# Substitutions in a minibinder against L-2-amino-thiazoline-4-carboxylic acid hydrolase

The target was L-2-amino-thiazoline-4-carboxylic acid hydrolase from Oscillospiraceae.

Target sequence: MGGSKNFHNGAGGTYDCIAIMSYYAVCRDVVSFRKIEEIEENLILPAFRRLRFVDINKPFWRKLMYRAFQNAEKQCAKWHDYEMHVAPYDKDKPIYYEFTACPAAEFAIKHGLTDIMPALCNVDFASMELLNARLVRKTTCSNGCKCDYSICGDRDDYLKEQPEYVDKAGFRRNT

Starting minibinder: MEELVKEAIKIAKKIDDKELEELLKKGSPNVYKLYKMVINDENYLKYSEEEKKEIRDRIKPVFILFLLIKKAEQ

A model of the two together, with the target as the first chain:
Amino acid sequence: MGGSKNFHNGAGGTYDCIAIMSYYAVCRDVVSFRKIEEIEENLILPAFRRLRFVDINKPFWRKLMYRAFQNAEKQCAKWHDYEMHVAPYDKDKPIYYEFTACPAAEFAIKHGLTDIMPALCNVDFASMELLNARLVRKTTCSNGCKCDYSICGDRDDYLKEQPEYVDKAGFRRNT
Amino acid sequence: MEELVKEAIKIAKKIDDKELEELLKKGSPNVYKLYKMVINDENYLKYSEEEKKEIRDRIKPVFILFLLIKKAEQ
């Protein structure tokens, strides 16, 4: 969230999420789930729209995205906030990374705010779509043990067996 | 909402931290209180001054946006 050019997770992005969740908590009676979605989308997606020329179906862009995630992993370690783990690059598999600890999810659980977490997490699907990519994610730290990100180009055959749904709580997910 | 976010980012680039606090305090006591809770957070205070500045720069447009949303709803 903050920053116009980067993947905002990891690099001190915790406080953006805390600010938005705190606003929701105090204004819950007048601020809808959709309003929080709009706030998150308009803070995050403009940077990705400027990157619309990126095409993760192409090896060059896919490798650059992998390197950006390696940098995000280093930033998470520096900030001591998210526990991010990026799998080794394999040209024949989706890019894979996971968060085994998410401070935003921890804050939401501690303060009874998990109902708003889909608004903050679902935007990750839209941001990948803008890069001609698809996110495959089964859980997050607020509805499971980890946030598991598998990312490939939007024409990748891998996607044929990755149906998407919206669960009862509102999370976009893959099976 | 897109125009409010653009305005918030534009304002954030023009003001420093002292000006931000005055803007929030005058605009909404509740938004100001939330801002003060964040920058007095125990974990936030453990960061270096450079890291705290980076955090403040990240949240500045977000808090300005909260203020603009409240004004638009009045």

All structures and binding changes described here were predicted by a computational model, and none was measured.

## Trial 1: N30E and E51Q

The first trial made N30E in the binder's third helix and E51Q in its fifth. The starting design could not be placed reliably on the target, so neither old residue had known contacts. Per the model, binding moved sharply upward, and the variant became the parent sequence, the best design so far and the basis for further substitutions.

Glu30 lay against target Val26, and Gln51 against target Trp79. A neutral amide may have suited that aromatic ring better than a carboxylate, but this trial could not divide the credit between the substitutions.

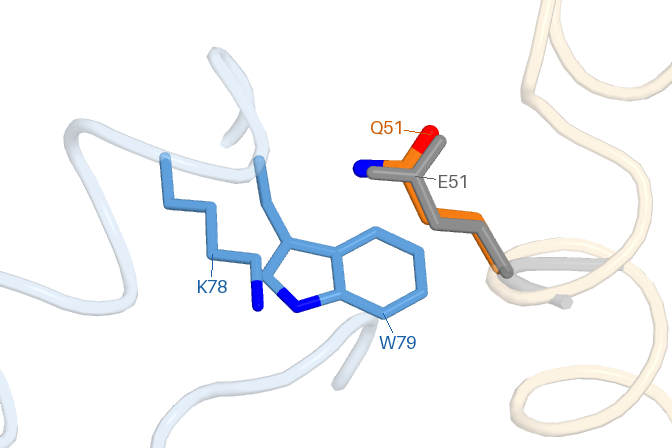
E51Q near target Lys78 and Trp79, with the old side chain in gray, the new one in orange and target residues in blue. These views use one predicted model apiece and draw its polar contacts as dashes; only those that persist from model to model count as bonds in the text.

## Trial 2: Q51D and K70L

Both substitutions fell in the fifth helix, where Gln51 rested on target Trp79 and Lys70 grazed target Tyr23 and Cys27. The pair was predicted to disfavor complex formation, and the parent sequence was kept.

Asp51 still met Trp79, Leu70 only brushed Tyr23, and binder Arg58 gained contact with target Asp16. Returning a negative charge to position 51 may have hurt, although K70L could also have been responsible.

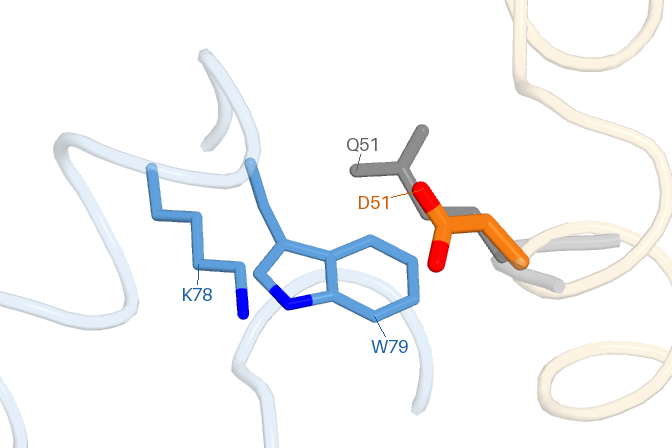
Q51D beside target Lys78 and Trp79.

## Trial 3: I55F and F63W

I55F and F63W enlarged two hydrophobic residues of the fifth helix. Ile55 had contacted target Tyr15 and Trp79, and Phe63 had covered target Ala19. Given both substitutions, predicted binding dropped steeply, and they were discarded.

The model no longer found a dependable docking arrangement. One or both of the larger rings probably crowded the interface.

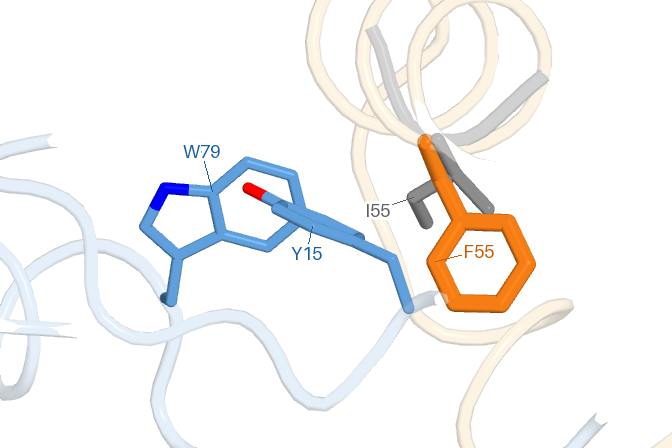
I55F with target Tyr15 and Trp79.

## Trial 4: Y47F

Y47F removed a hydroxyl from the loop before the fifth helix. Tyr47 had leaned on target Tyr15 and Trp79 and formed a hydrogen bond to the Trp79 backbone. The computed result was weaker binding, so tyrosine stayed.

Phe47 kept both aromatic neighbors and added target Ala11, but the hydrogen bond was gone. In this parent sequence, the hydroxyl was apparently worth more than the added nonpolar contact.

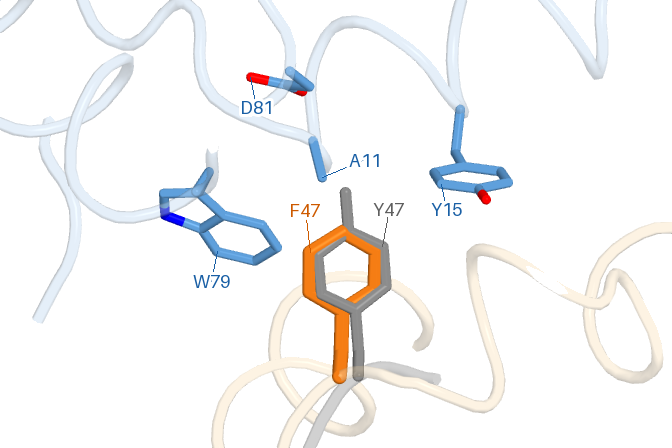
Y47F among target Ala11, Tyr15, Trp79 and Asp81.

## Trial 5: L65P

L65P replaced a fifth-helix leucine that sat against target Ile39 and Leu43. With it applied, binding was expected to be greatly reduced, and the parent sequence stood.

The variant had no well-defined position on the target. Proline lacks the backbone amide hydrogen that a helix needs, so it probably distorted this helix while also removing leucine's hydrophobic reach.

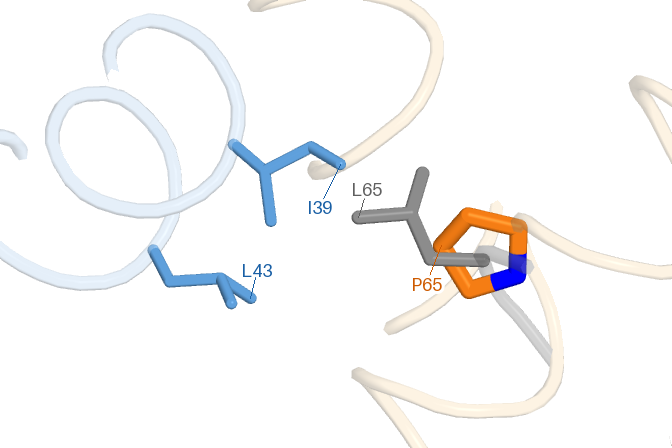
L65P near target Ile39 and Leu43, with the variant laid onto the earlier design's pose.

## Trial 6: Q51E

Q51E restored the original glutamate where Gln51 touched target Trp79, leaving binder Glu30 in place. Carrying it, the binder was predicted to attach much less firmly, and glutamine was retained.

Glu51 also touched Trp79, so the contacts alone did not explain the loss. Because the two side chains are nearly the same size, charge was the likely cause. This reversal showed that E51Q mattered to the first trial's gain, though it left the contribution of N30E unknown.

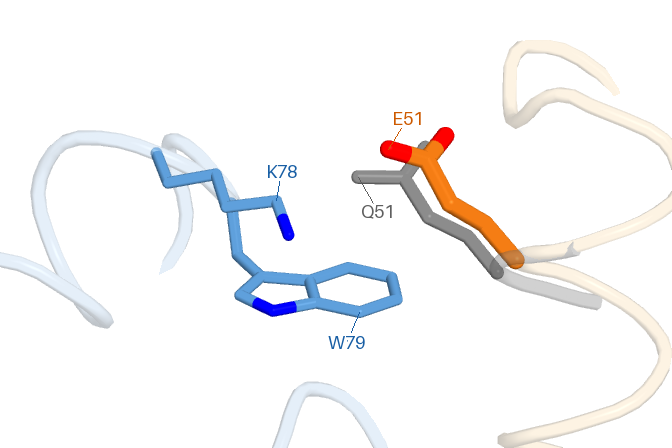
Q51E next to target Lys78 and Trp79.

## Trial 7: Q51N and F66E

Q51N shortened the binder's amide beside target Trp79, while F66E replaced a fifth-helix ring spanning target Ala19, Ile20 and Tyr23. Relative to the parent sequence, modelled binding moved downward, and neither was adopted.

Asn51 still reached Trp79, but Glu66 retained only Tyr23. Binder Tyr44 lost its contact and backbone hydrogen bond with target Tyr15. Binder Met37 and Ile59 gained target Ser22 and Ala19, respectively, and binder Tyr47 formed a hydrogen bond to target Asp81. Lost hydrophobic cover at position 66 was a plausible cause, though the substitutions were not separated.

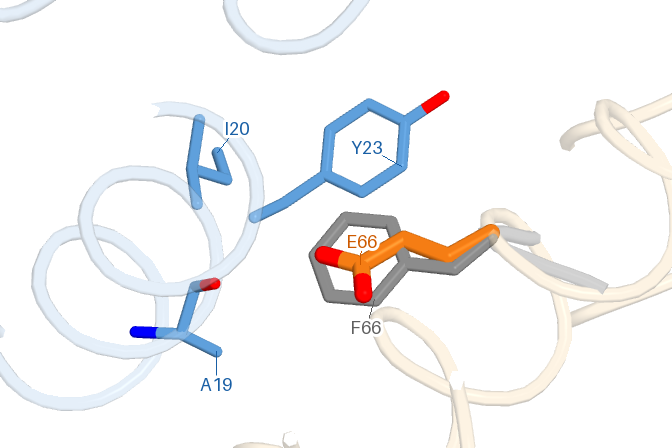
F66E facing target Ala19, Ile20 and Tyr23.

## Trial 8: R58K

R58K exchanged one basic residue for another in the fifth helix. Arg58 had donated a hydrogen bond to the backbone of target Ala11 and touched target Gly12. The substitution likely favored complex formation, according to the model, and it entered the parent sequence.

Lys58 kept the hydrogen bond and gave up the Gly12 contact. No new contact accounted for the gain, but a compact amine may have fitted this glycine-rich target loop more easily than a broad guanidinium group.

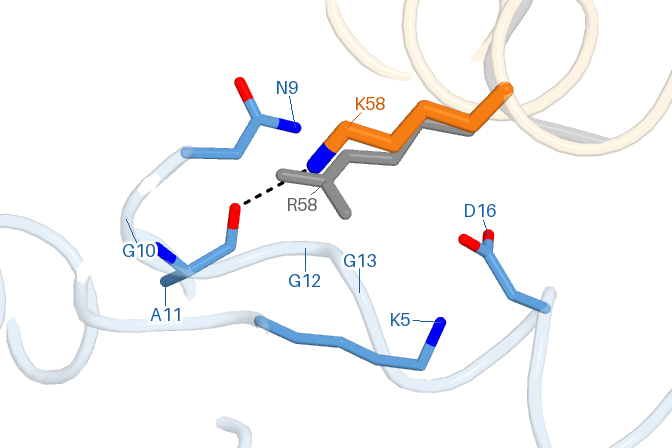
R58K with target Lys5, Asn9, Gly10, Ala11, Gly12, Gly13 and Asp16.

## Trial 9: F66N

F66N put a small amide in place of the binder ring that covered target Ala19, Ile20 and Tyr23. Given this substitution, computed binding fell a long way, and Phe66 stayed.

Asn66 reached only Tyr23, although binder Val62 picked up Ala19. Both polar replacements tried here lost Ala19 and Ile20, suggesting that this patch needed a large hydrophobic side chain.

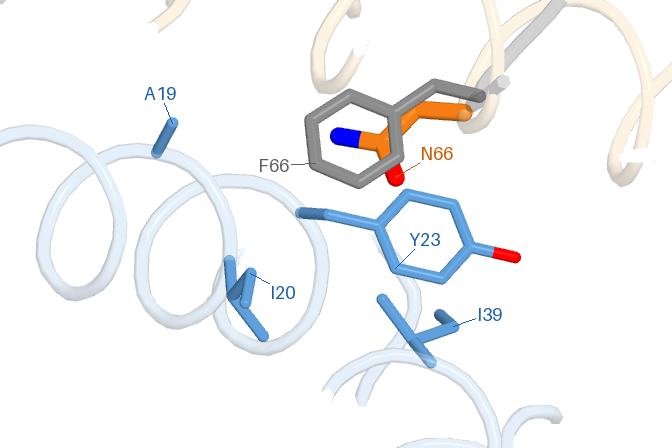
F66N with target Ala19, Ile20, Tyr23 and Ile39.

## Trial 10: I69R

I69R introduced a positive charge late in the fifth helix, where Ile69 contacted target Ile39. The calculation gave far weaker binding, and the substitution was dropped.

No trustworthy complex emerged. Arginine was probably a poor partner for the nonpolar Ile39, and nearby target Lys35 may have repelled it.

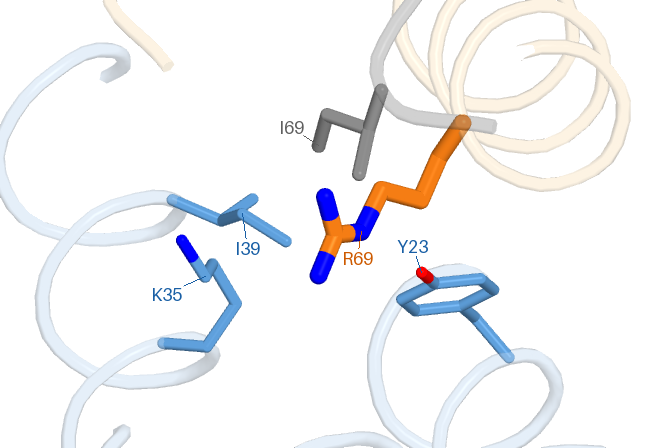
I69R near target Tyr23, Lys35 and Ile39.

## Trial 11: I55M

I55M swapped a branched side chain for a flexible one where binder Ile55 met target Tyr15 and Trp79. With methionine there, predicted binding was severely reduced, so isoleucine was kept.

The binder's placement again became uncertain. Methionine is also hydrophobic, so the site seemingly depended on isoleucine's compact shape, a reading consistent with the earlier variant containing I55F.

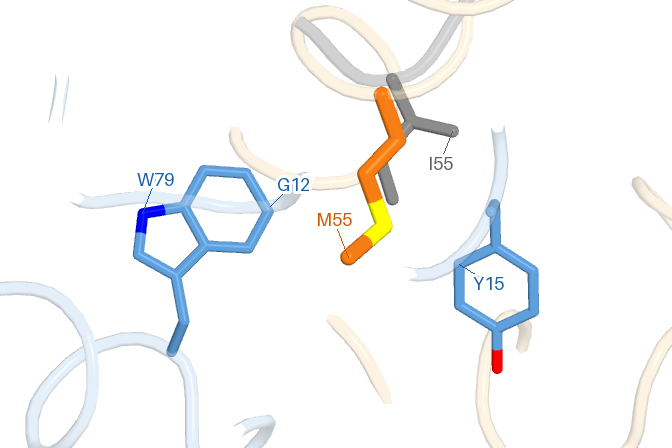
I55M with target Gly12, Tyr15 and Trp79.

## Trial 12: N43L

N43L altered a residue in the binder's fourth helix that made only glancing contact with target Tyr15. The variant was expected to attach less firmly, and the parent sequence was unchanged.

The new leucine likewise just skimmed Tyr15, leaving the loss unexplained by contacts. It may have added hydrophobic surface without burying it.

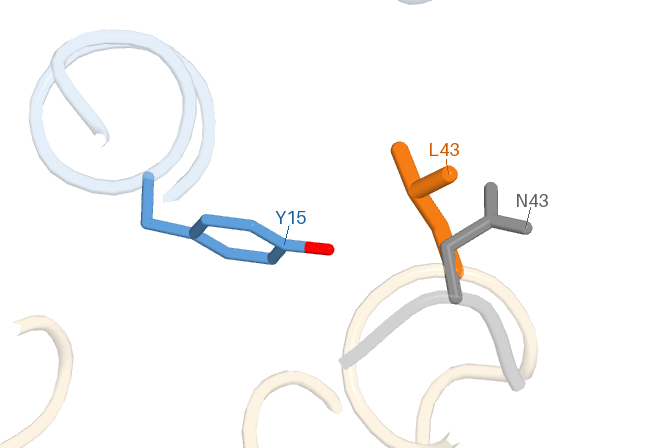
N43L beside target Tyr15.

## Trial 13: N43W and K70Y

N43W and K70Y placed aromatic rings at two marginal positions. Binder Asn43 had brushed target Tyr15, and binder Lys70 had brushed target Tyr23 and Cys27. In the model, binding moved far downward, and both were set aside.

Trp43 spread over target Thr14, Tyr15 and Ile18, while Tyr70 found no lasting partner. However, Tyr15 lost its contact with binder Val38 and its hydrogen bonds with binder Asp41 and the Tyr44 backbone. The tryptophan may have displaced these interactions, although K70Y could have shared the blame.

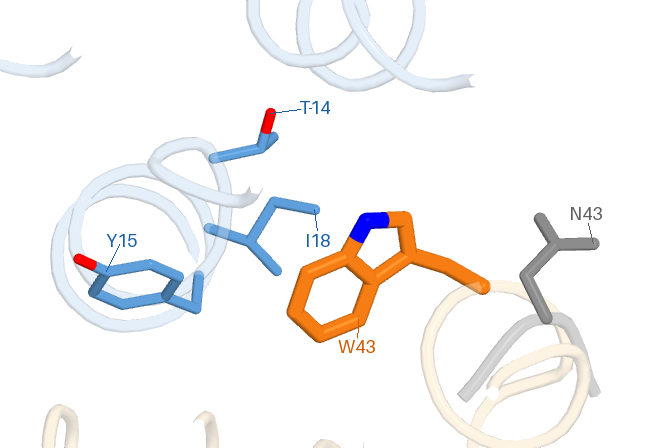
N43W with target Thr14, Tyr15 and Ile18.

## Trial 14: D41W

D41W changed the loop after the binder's third helix, where Asp41 touched target Tyr15 and formed a hydrogen bond with it. The substitution was computed to disfavor complex formation and was not carried forward.

Trp41 contacted Tyr15 and target Ile18 but lost the hydrogen bond. Extra bulk apparently could not replace a well-placed polar partner for Tyr15.

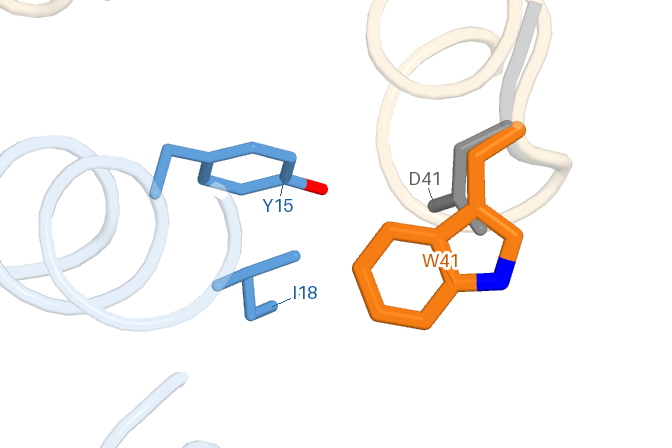
D41W with target Tyr15 and Ile18.

## Trial 15: L34A

L34A trimmed a third-helix residue that lay across target Ser22, Tyr23 and Val26. Given this substitution, predicted binding rose substantially, and the variant became the parent sequence.

Ala34 touched Ser22 and formed a hydrogen bond to it through its backbone. Binder Glu30, Val31 and Lys33 gained contacts with target Cys27, Tyr23 and Val26, respectively. Leucine had probably held the two helices apart, and alanine let them settle together. Binder Tyr47 lost its hydrogen bond to target Trp79, so that bond was evidently dispensable in this arrangement.

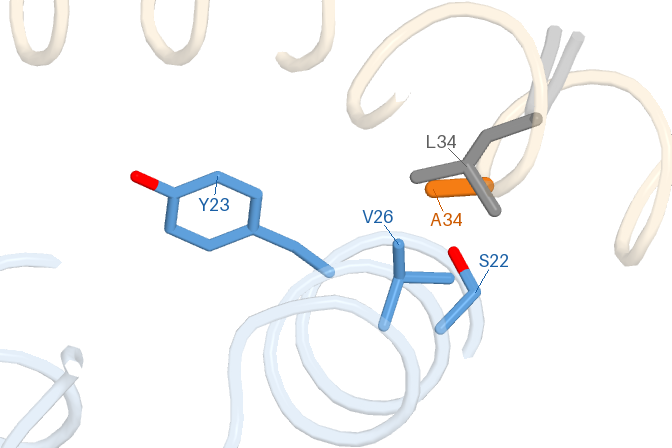
L34A against target Ser22, Tyr23 and Val26.

## Trial 16: F63L

F63L reduced the fifth-helix side chain resting on target Ala19. Computed binding was essentially unaltered, and the parent sequence was kept.

Leu63 made no persistent target contact. Binder Val38 took up Ala19 and binder Ala34 gained target Tyr23, while Ala34 lost its hydrogen bond to target Ser22 and binder Met1 lost target Ile39. These shifts may have roughly cancelled.

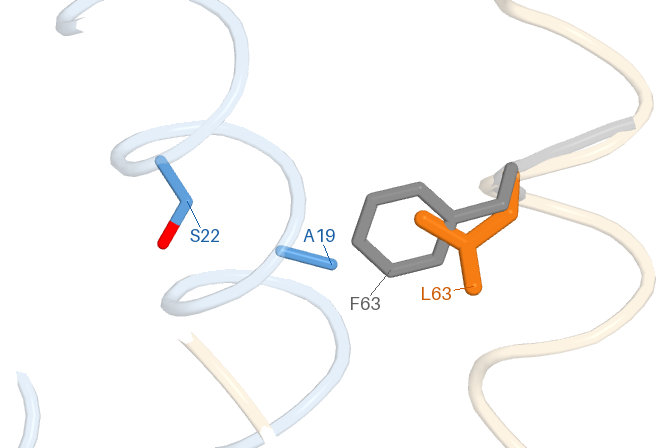
F63L near target Ala19 and Ser22.

## The resulting design

The best design came from trial 15 and carried N30E, L34A, E51Q and R58K. Its predicted binding was far stronger than that of the starting design, and its interface was modelled with confidence.

Final sequence: MEELVKEAIKIAKKIDDKELEELLKKGSPEVYKAYKMVINDENYLKYSEEQKKEIRDKIKPVFILFLLIKKAEQ

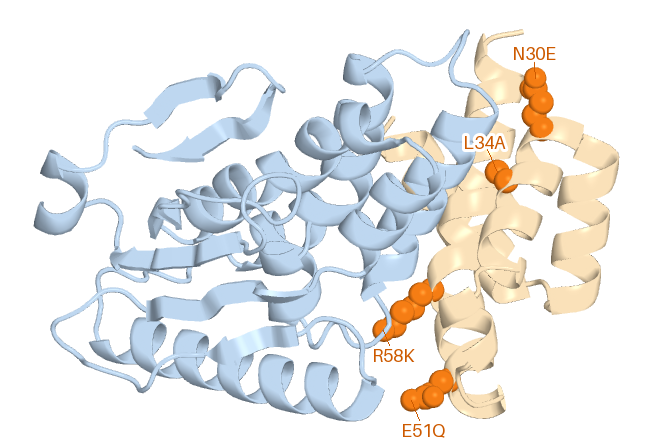
The whole final complex, with the target in pale blue, the binder in pale orange and side chains that differ from the start as orange spheres.

## What the predictions favored

The predictions favored a hydrophobic face on the binder's fifth helix: Ile55 against target Tyr15 and Trp79, Phe66 over target Ala19, Ile20 and Tyr23, Leu65 on target Leu43, and Ile69 on target Ile39. Position 63 tolerated leucine as well as phenylalanine. In the third helix, a small residue at position 34 appeared to allow a close approach to target Ser22.

Among polar groups, the model preferred neutral Gln51 beside target Trp79, Lys58 at the backbone of target Ala11, and Asp41 as a hydrogen-bond partner for target Tyr15. Tyrosine also outperformed phenylalanine at position 47, although this was tested only before L34A.

The substitutions to avoid, by these predictions, were proline within the fifth helix, an acid at position 51, polar or charged residues at 66 and 69, longer side chains at 55, and hydrophobic bulk at 41 or 43, where added contact with the target did not bring better predicted binding.